Designing a nanobody against a DUF6504 domain protein

A tryptophan sits on one of the β-strands that, with nearby loops, form the binding site on this target, a DUF6504 domain-containing protein from a Bacillota bacterium. The structures are computed, and every effect comes from comparing predicted interfaces, with nothing measured.

Target: MVEKIDEPVDVMAAFFGGRLVPRLFKWHGRRYAVKEVTSMWTDLEGQFRRYFYAVTTDAPNLYELVFSTKDLRWLLIKIYFD

Starting nanobody: EVQLQASGGGLVQAGGSLRLSCAASGRTAHIIILAWFRQAPGKEREFVTAINFIRDRTSYTDSVKGRFTISRDNAKNTVYLEMNSLKPEDTAVYYCATVRNGLNVNIYDESDYDYWGQGTQVTVSS

The predicted pose of the binder on its target:
Amino acid sequence: MVEKIDEPVDVMAAFFGGRLVPRLFKWHGRRYAVKEVTSMWTDLEGQFRRYFYAVTTDAPNLYELVFSTKDLRWLLIKIYFD
Amino acid sequence: EVQLQASGGGLVQAGGSLRLSCAASGRTAHIIILAWFRQAPGKEREFVTAINFIRDRTSYTDSVKGRFTISRDNAKNTVYLEMNSLKPEDTAVYYCATVRNGLNVNIYDESDYDYWGQGTQVTVSS
């Protein structure tokens, strides 16, 4: 199952090995520690690159995050459920 | 982790159709890529098609394009392979497989896949 969220989130991210990597995100007052990035890709929105991440946490769900270079903001765009 | 069960094989005449199913259980929310491979007698196992659950992208080997369609049913954690206009050359054991992690995956390379279902036999008679 997939739920479309499309909501702003706060993300603590690091530059590691020349890549931007999300480490933790905060959504609806809860903190979600990123355990593993299992997919990464990019696209262009106009002239601005967006960076997509599929991440796992303590929860059994998969979270899809995007970082926009246009406004330097993060969104949680989808949650994947069993 | 993830368990896969392929089914739906059988005997069909050339020009016929079959639908294969790959049922997934376990940690199914973490599936990124699911693929079908096939192995004909005396040949190496070869890539047929794959679906990326996150990107909603599909890929097909050239010999099945336009005849085969991969799809999924999110409610049942099942991936389907619709096979139309079947040819004797499509005779093989068909396997479904998935990866533990979707980073740096060559979708065409069977060695990149971590979880495999048992195969299902498809036989196309002339």

Numbering runs sequentially along each chain. Substitutions are always in the binder, and each mutant is compared with the parent sequence, the best design so far.

Is the binder predicted to be weaker or stronger with Ile32Leu and Arg100Lys? Much weaker, with no reliable binding position. In the parent, Ile32 in CDR1 rests on target Thr38, and Arg100 in CDR3 forms a salt bridge with target Glu36. Both substitutions are conservative, and the contacts do not explain so large a loss.

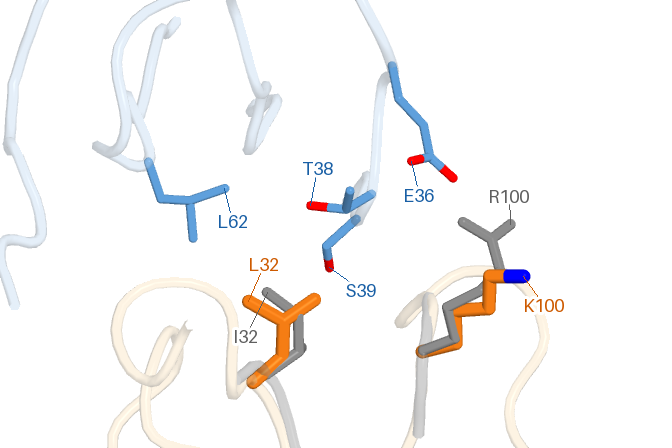
Ile32Leu and Arg100Lys near target Glu36 and Thr38, with old side chains gray, new ones orange and target residues blue. These views use one predicted model apiece and draw its polar contacts as dashes; the text counts only contacts that most of the models share.

If Ile54Val and Val105Leu were made, would predicted binding suffer? No, it would improve, and both are carried forward. In CDR2, the smaller Val54 keeps isoleucine's hydrophobic contact with target Trp41 and Tyr80 but gives up Leu62. Position 105 in CDR3 has no lasting target contact before or after, so the source of the gain is unclear.

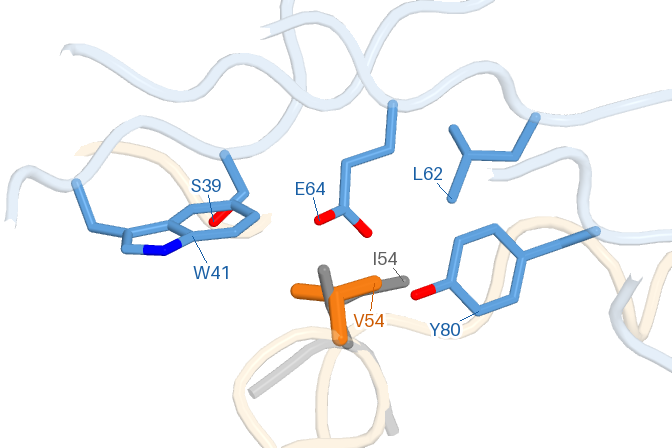
Ile54Val beside target Trp41, Leu62 and Tyr80.

Is modelled binding worse or better with Thr28Tyr and His30Phe? Far worse, and the complex becomes uncertain. In CDR1, Thr28 makes a backbone hydrogen bond to target Asp82, while His30 lies against target Thr56 and Leu62 and hydrogen-bonds to the backbone of Pro60 and Asn61. Phenylalanine lacks histidine's ring nitrogens, which may matter here.

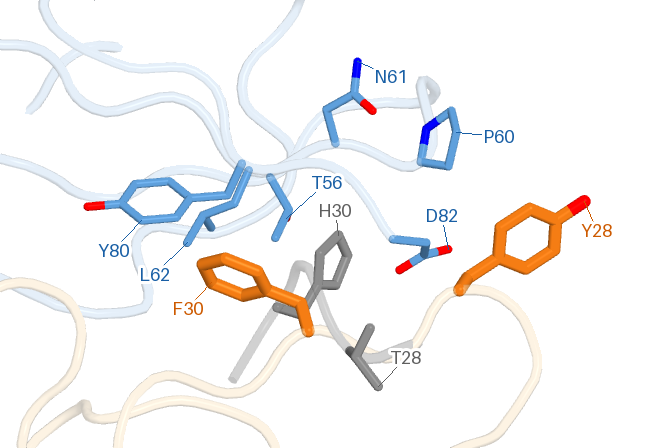
His30Phe and Thr28Tyr overlaid on the parent's pose, near target Pro60, Asn61 and Asp82.

Say we engineered His30Arg and Phe53Leu into the binder: gain, loss or no real change in predicted binding? A large loss, with no dependable docking. Phe53 in CDR2 only grazes target Tyr80, so His30 is the likelier cause. Arginine can donate hydrogen bonds but may be too long for this spot.

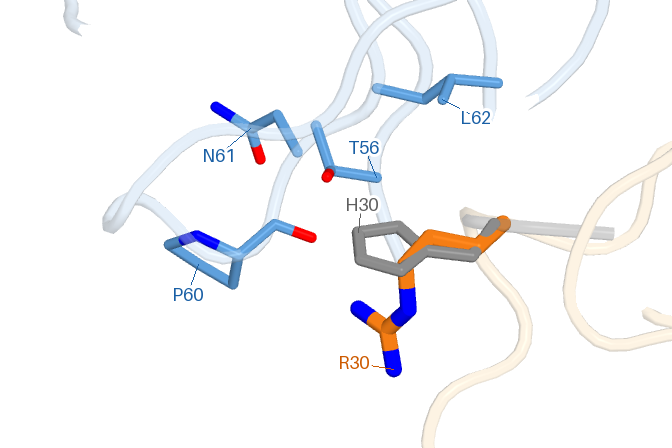
His30Arg overlaid on the parent's pose, near target Thr56, Pro60 and Asn61.

Do Thr28His and Gly102Gln make the modelled binding weaker or stronger? Much weaker, and the binder's placement is in doubt. Gly102 in CDR3 pairs backbone to backbone with target Thr38. Glutamine could crowd that approach, or histidine could disturb CDR1 near target Asp82.

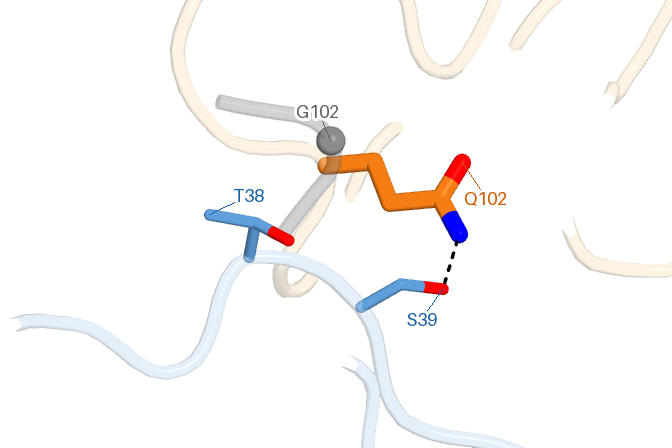
Gly102Gln beside target Thr38 and Ser39.

Would predicted binding suffer with His30Arg and Arg55Glu? Yes, badly, leaving no trustworthy complex. Besides replacing His30 again, this mutant reverses the charge of a CDR2 residue lying on target Trp41. Arginine's flat, positive tip generally suits an aromatic ring better than a carboxylate does.

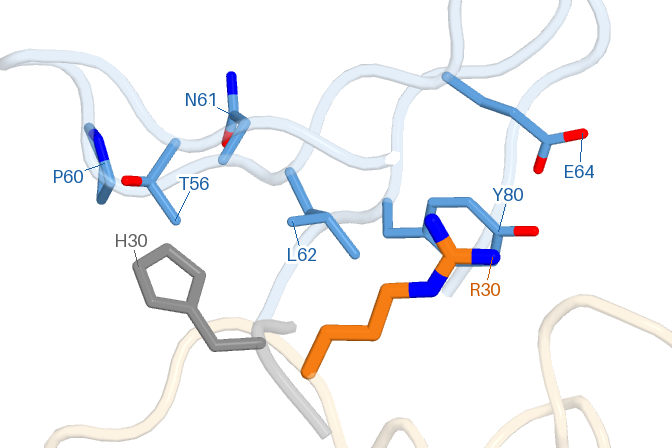
His30Arg overlaid on the parent's pose, near target Thr56, Asn61 and Leu62.

Is binding expected to be worse or better with Thr28His and Ile32His? Far worse, and the model cannot settle the binder. Ile32 nestles against target Thr38 and Ser39, where a polar ring may fit poorly, though Thr28His could also be responsible.

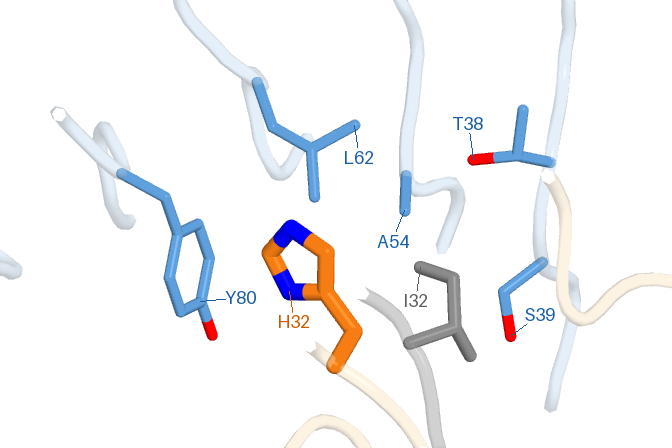
Ile32His overlaid on the parent's pose, near target Thr38 and Ser39.

With Arg27Tyr and Arg55Lys, is the prediction a gain, a loss or no real change? A large loss, with the orientation unresolved. Arg27 in CDR1 merely brushes target Pro60 and Asp82. Lys55 keeps the charge but lacks arginine's flat group, so shape may count against target Trp41.

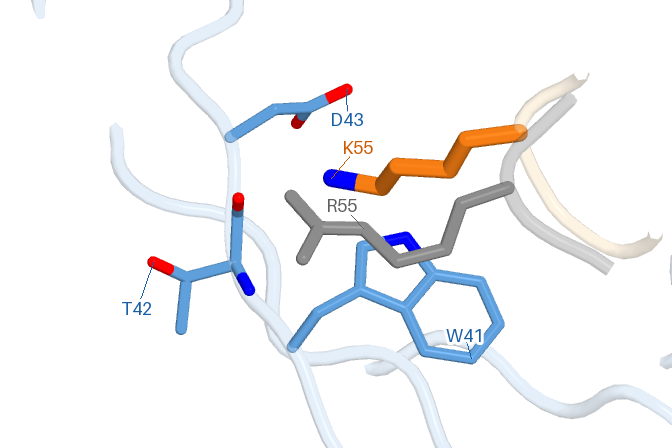
Arg55Lys overlaid on the parent's pose, near target Trp41.

Weaker or stronger in the model: the binder with Arg55Asn and Asn104Tyr? Much weaker, with no credible binding mode. Asparagine may be too short to cover target Trp41. Asn104 in CDR3 only skims target Arg19, though a bulky tyrosine there could also interfere.

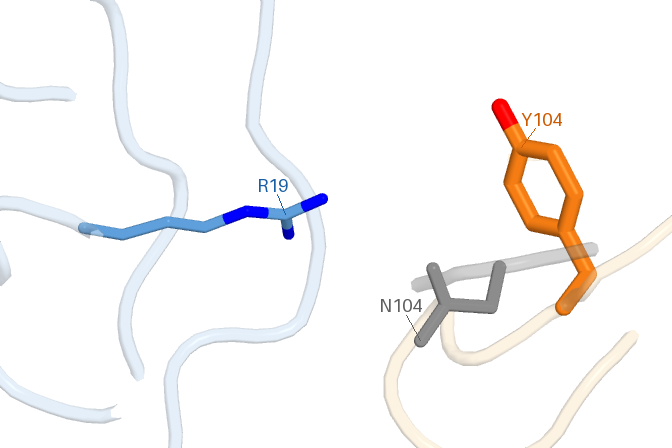
Asn104Tyr overlaid on the parent's pose, near target Arg19.

If His30Ser and Gly102Asp were made, would computed binding suffer? Yes, it would. Ser30 loses the hydrogen bonds to target Pro60 and Asn61 and scarcely reaches Thr56. Asp102 keeps its backbone bond to target Thr38 and adds a hydrogen bond to Ser39, while binder Arg55 gains bonds to Ser39 and Met40. However, binder Asn101 and Leu103 lose their hold on target Val37, and Leu103 its backbone bond to Thr38. The losses apparently outweigh the gains.

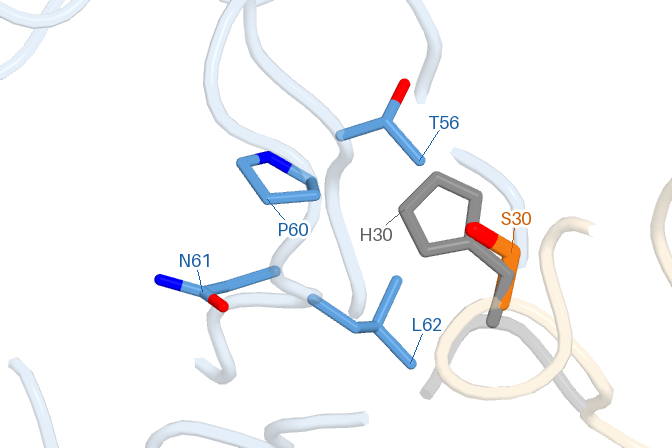
His30Ser beside target Thr56, Pro60, Asn61 and Leu62.

Is predicted binding worse or better with Thr28Asn and Leu103Phe? Far worse, and the docking is unreliable. Leu103 in CDR3 lies along the target strand from Val37 to Met40, where a rigid ring may not fit. Asn28 might instead unsettle the backbone bond to target Asp82.

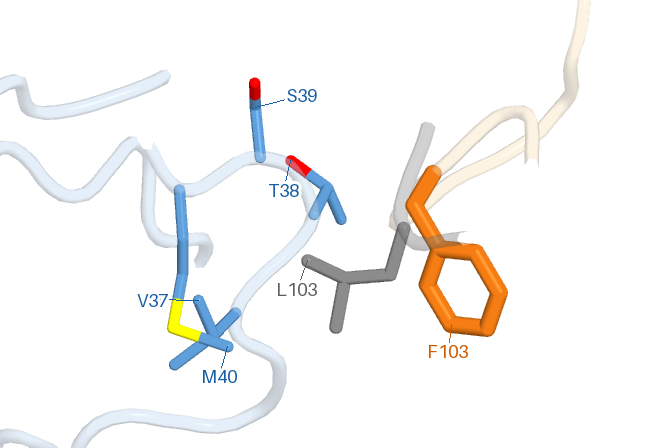
Leu103Phe overlaid on the parent's pose, along target Val37 to Met40.

Say we introduced Gly26Ile and His30Arg: does the model show gain, loss or no real change? A large loss, without a convincing complex. Gly26 in CDR1 has only a fleeting contact with target Asp82. His30Arg has now fared badly with three different partners, which points to it without isolating it.

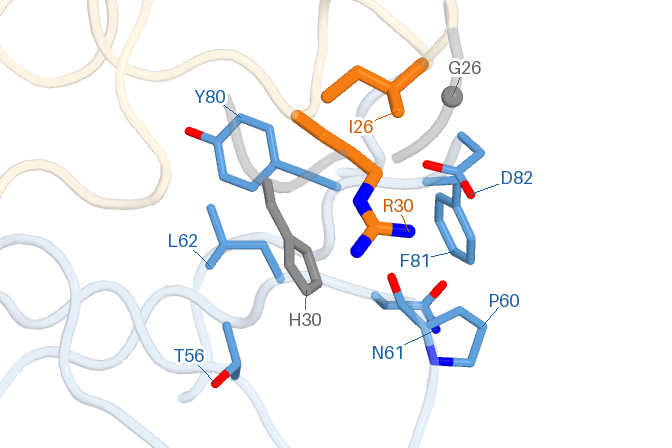
His30Arg and Gly26Ile overlaid on the parent's pose, near target Pro60, Asn61 and Asp82.

Is the binder with Arg100Glu and Leu103Glu predicted to be weaker or stronger? Much weaker, and its position is uncertain. Glu100 would face the like charge of target Glu36, and Glu103 would put a charge where leucine covers target Val37 and Met40. Either could be costly.

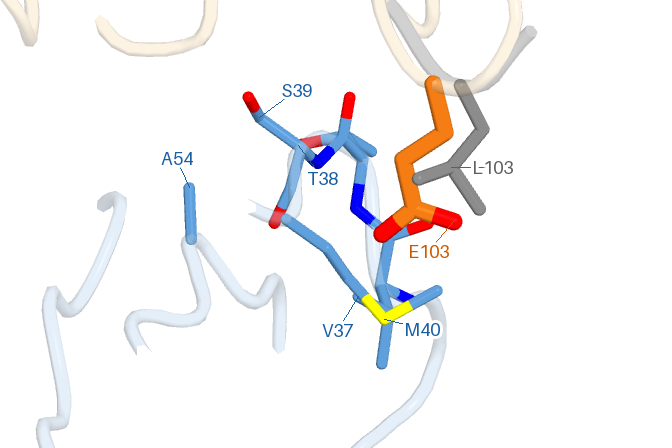
Leu103Glu overlaid on the parent's pose, along target Val37 to Met40.

Would Arg55Ile and Leu103Tyr hurt modelled binding? Yes, severely, and no clear arrangement emerges. Isoleucine cannot stack on target Trp41 as arginine can, and tyrosine may be too bulky for leucine's place along the strand.

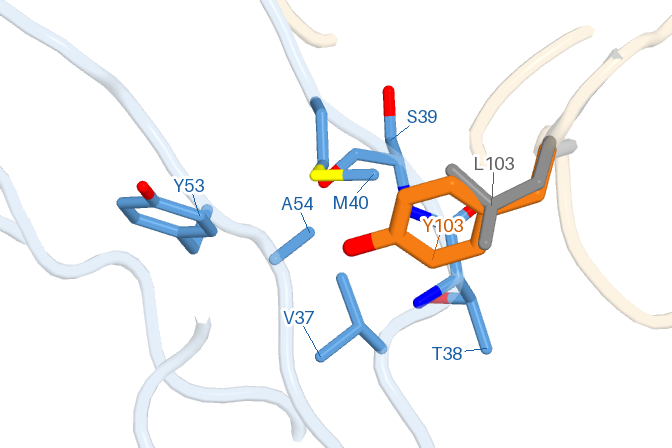
Leu103Tyr overlaid on the parent's pose, along target Val37 to Met40.

Is computed binding worse or better with Asn52Asp and Asp56Glu? Better, and both join the parent sequence. In CDR2, Asp56 hardly reaches target Lys78, whereas the longer Glu56 forms a salt bridge with it. Binder Arg55 also gains a hydrogen bond to the backbone of target Met40. The bridge is a plausible cause, though Asp52, which makes no lasting target contact, may help indirectly.

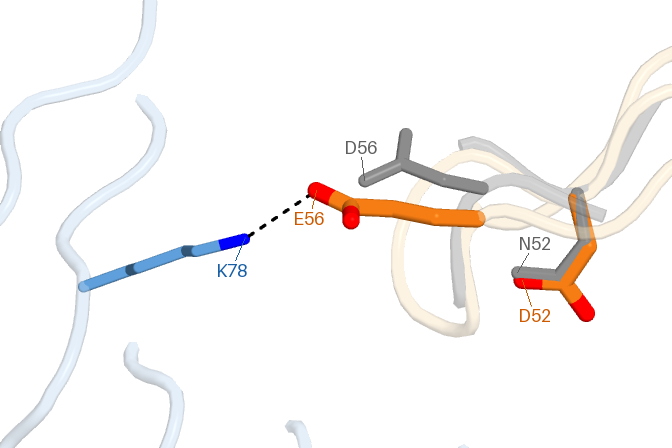
Asp56Glu and Asn52Asp, with target Lys78.

Say we made Arg100Asn and Asp112Ser in CDR3: a predicted gain, loss or no real change? A gain, and both are kept. Asn100 gives up the salt bridge to target Glu36 and only grazes Thr38, while binder Asn101 picks up a hydrogen bond to Glu36. The bonds from Asn101 to target Val37 and from Leu103 to target Thr38 disappear, and position 112 stays off the interface. The contacts do not explain the gain, but they show that this salt bridge is dispensable here.

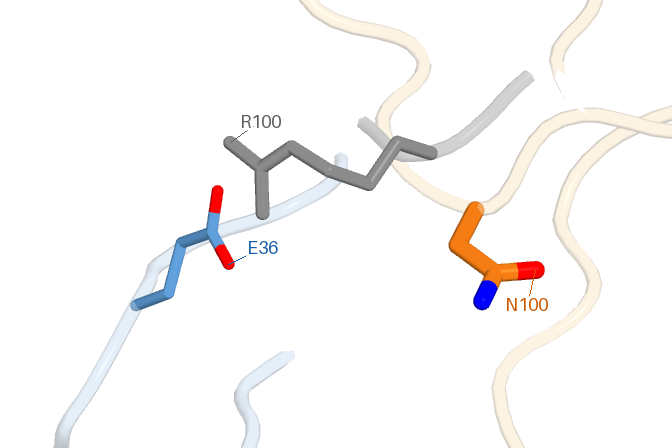
Arg100Asn near target Glu36.

Do Phe53Tyr and Gly102His leave predicted binding weaker or stronger? Weaker. Tyr53 skims target Tyr80 just as phenylalanine does, and His102 keeps the backbone bond to target Thr38 while adding contact with Ser39. No lost contact accounts for the decline, although glycine's flexibility may suit this loop.

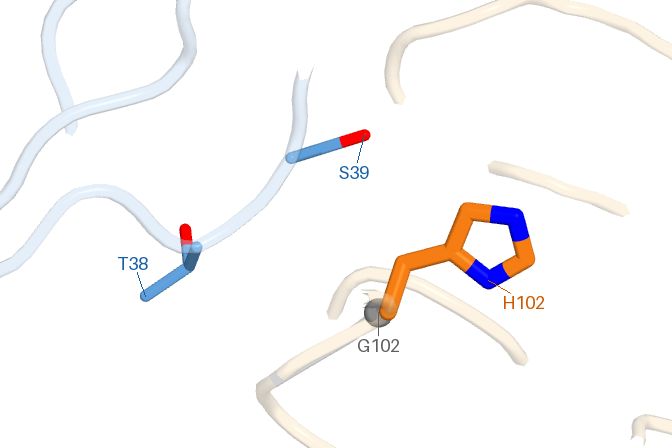
Gly102His beside target Thr38 and Ser39.

The best design overall carries Asn52Asp, Ile54Val, Asp56Glu, Arg100Asn, Val105Leu and Asp112Ser. It is predicted to bind far better than the starting nanobody, with a confidently modelled interface.

Final design: EVQLQASGGGLVQAGGSLRLSCAASGRTAHIIILAWFRQAPGKEREFVTAIDFVRERTSYTDSVKGRFTISRDNAKNTVYLEMNSLKPEDTAVYYCATVNNGLNLNIYDESSYDYWGQGTQVTVSS

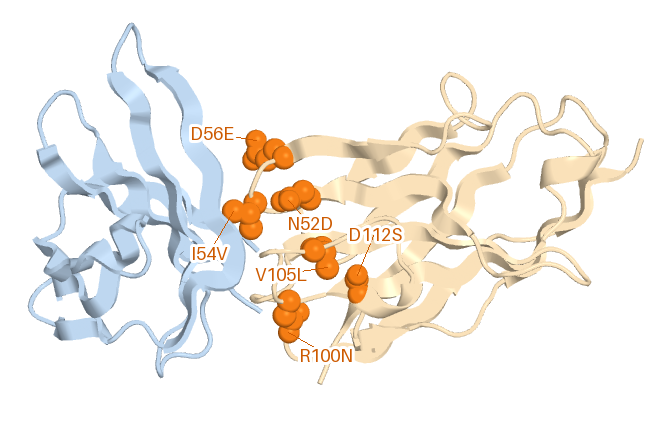
The final complex, with the target pale blue, the binder pale orange and side chains that differ from the start as orange spheres.

What does this target want from a binder? In CDR1, the predictions favor small residues, Thr28 and Ala29, with backbone bonds to target Asp82. They also favor His30, whose ring bonds to the target's Pro60 and Asn61 backbone, and hydrophobic Ile32 against target Thr38 and Ser39. In CDR2, they favor a compact Val54 against target Trp41 and Tyr80, Arg55 on that tryptophan, and Glu56, an acid long enough to reach target Lys78. In CDR3, they favor polar Asn101 at target Glu36, Gly102 paired with the Thr38 backbone, and aliphatic Leu103 along Thr38 to Met40, with no positive charge required at position 100.

The predictions argue against replacing binder Thr28, His30, Ile32 or Arg55, adding a side chain at 102, or putting a ring or an acid at 103. Because every mutant carries two substitutions, these preferences are inferred from recurring patterns, and none is established alone.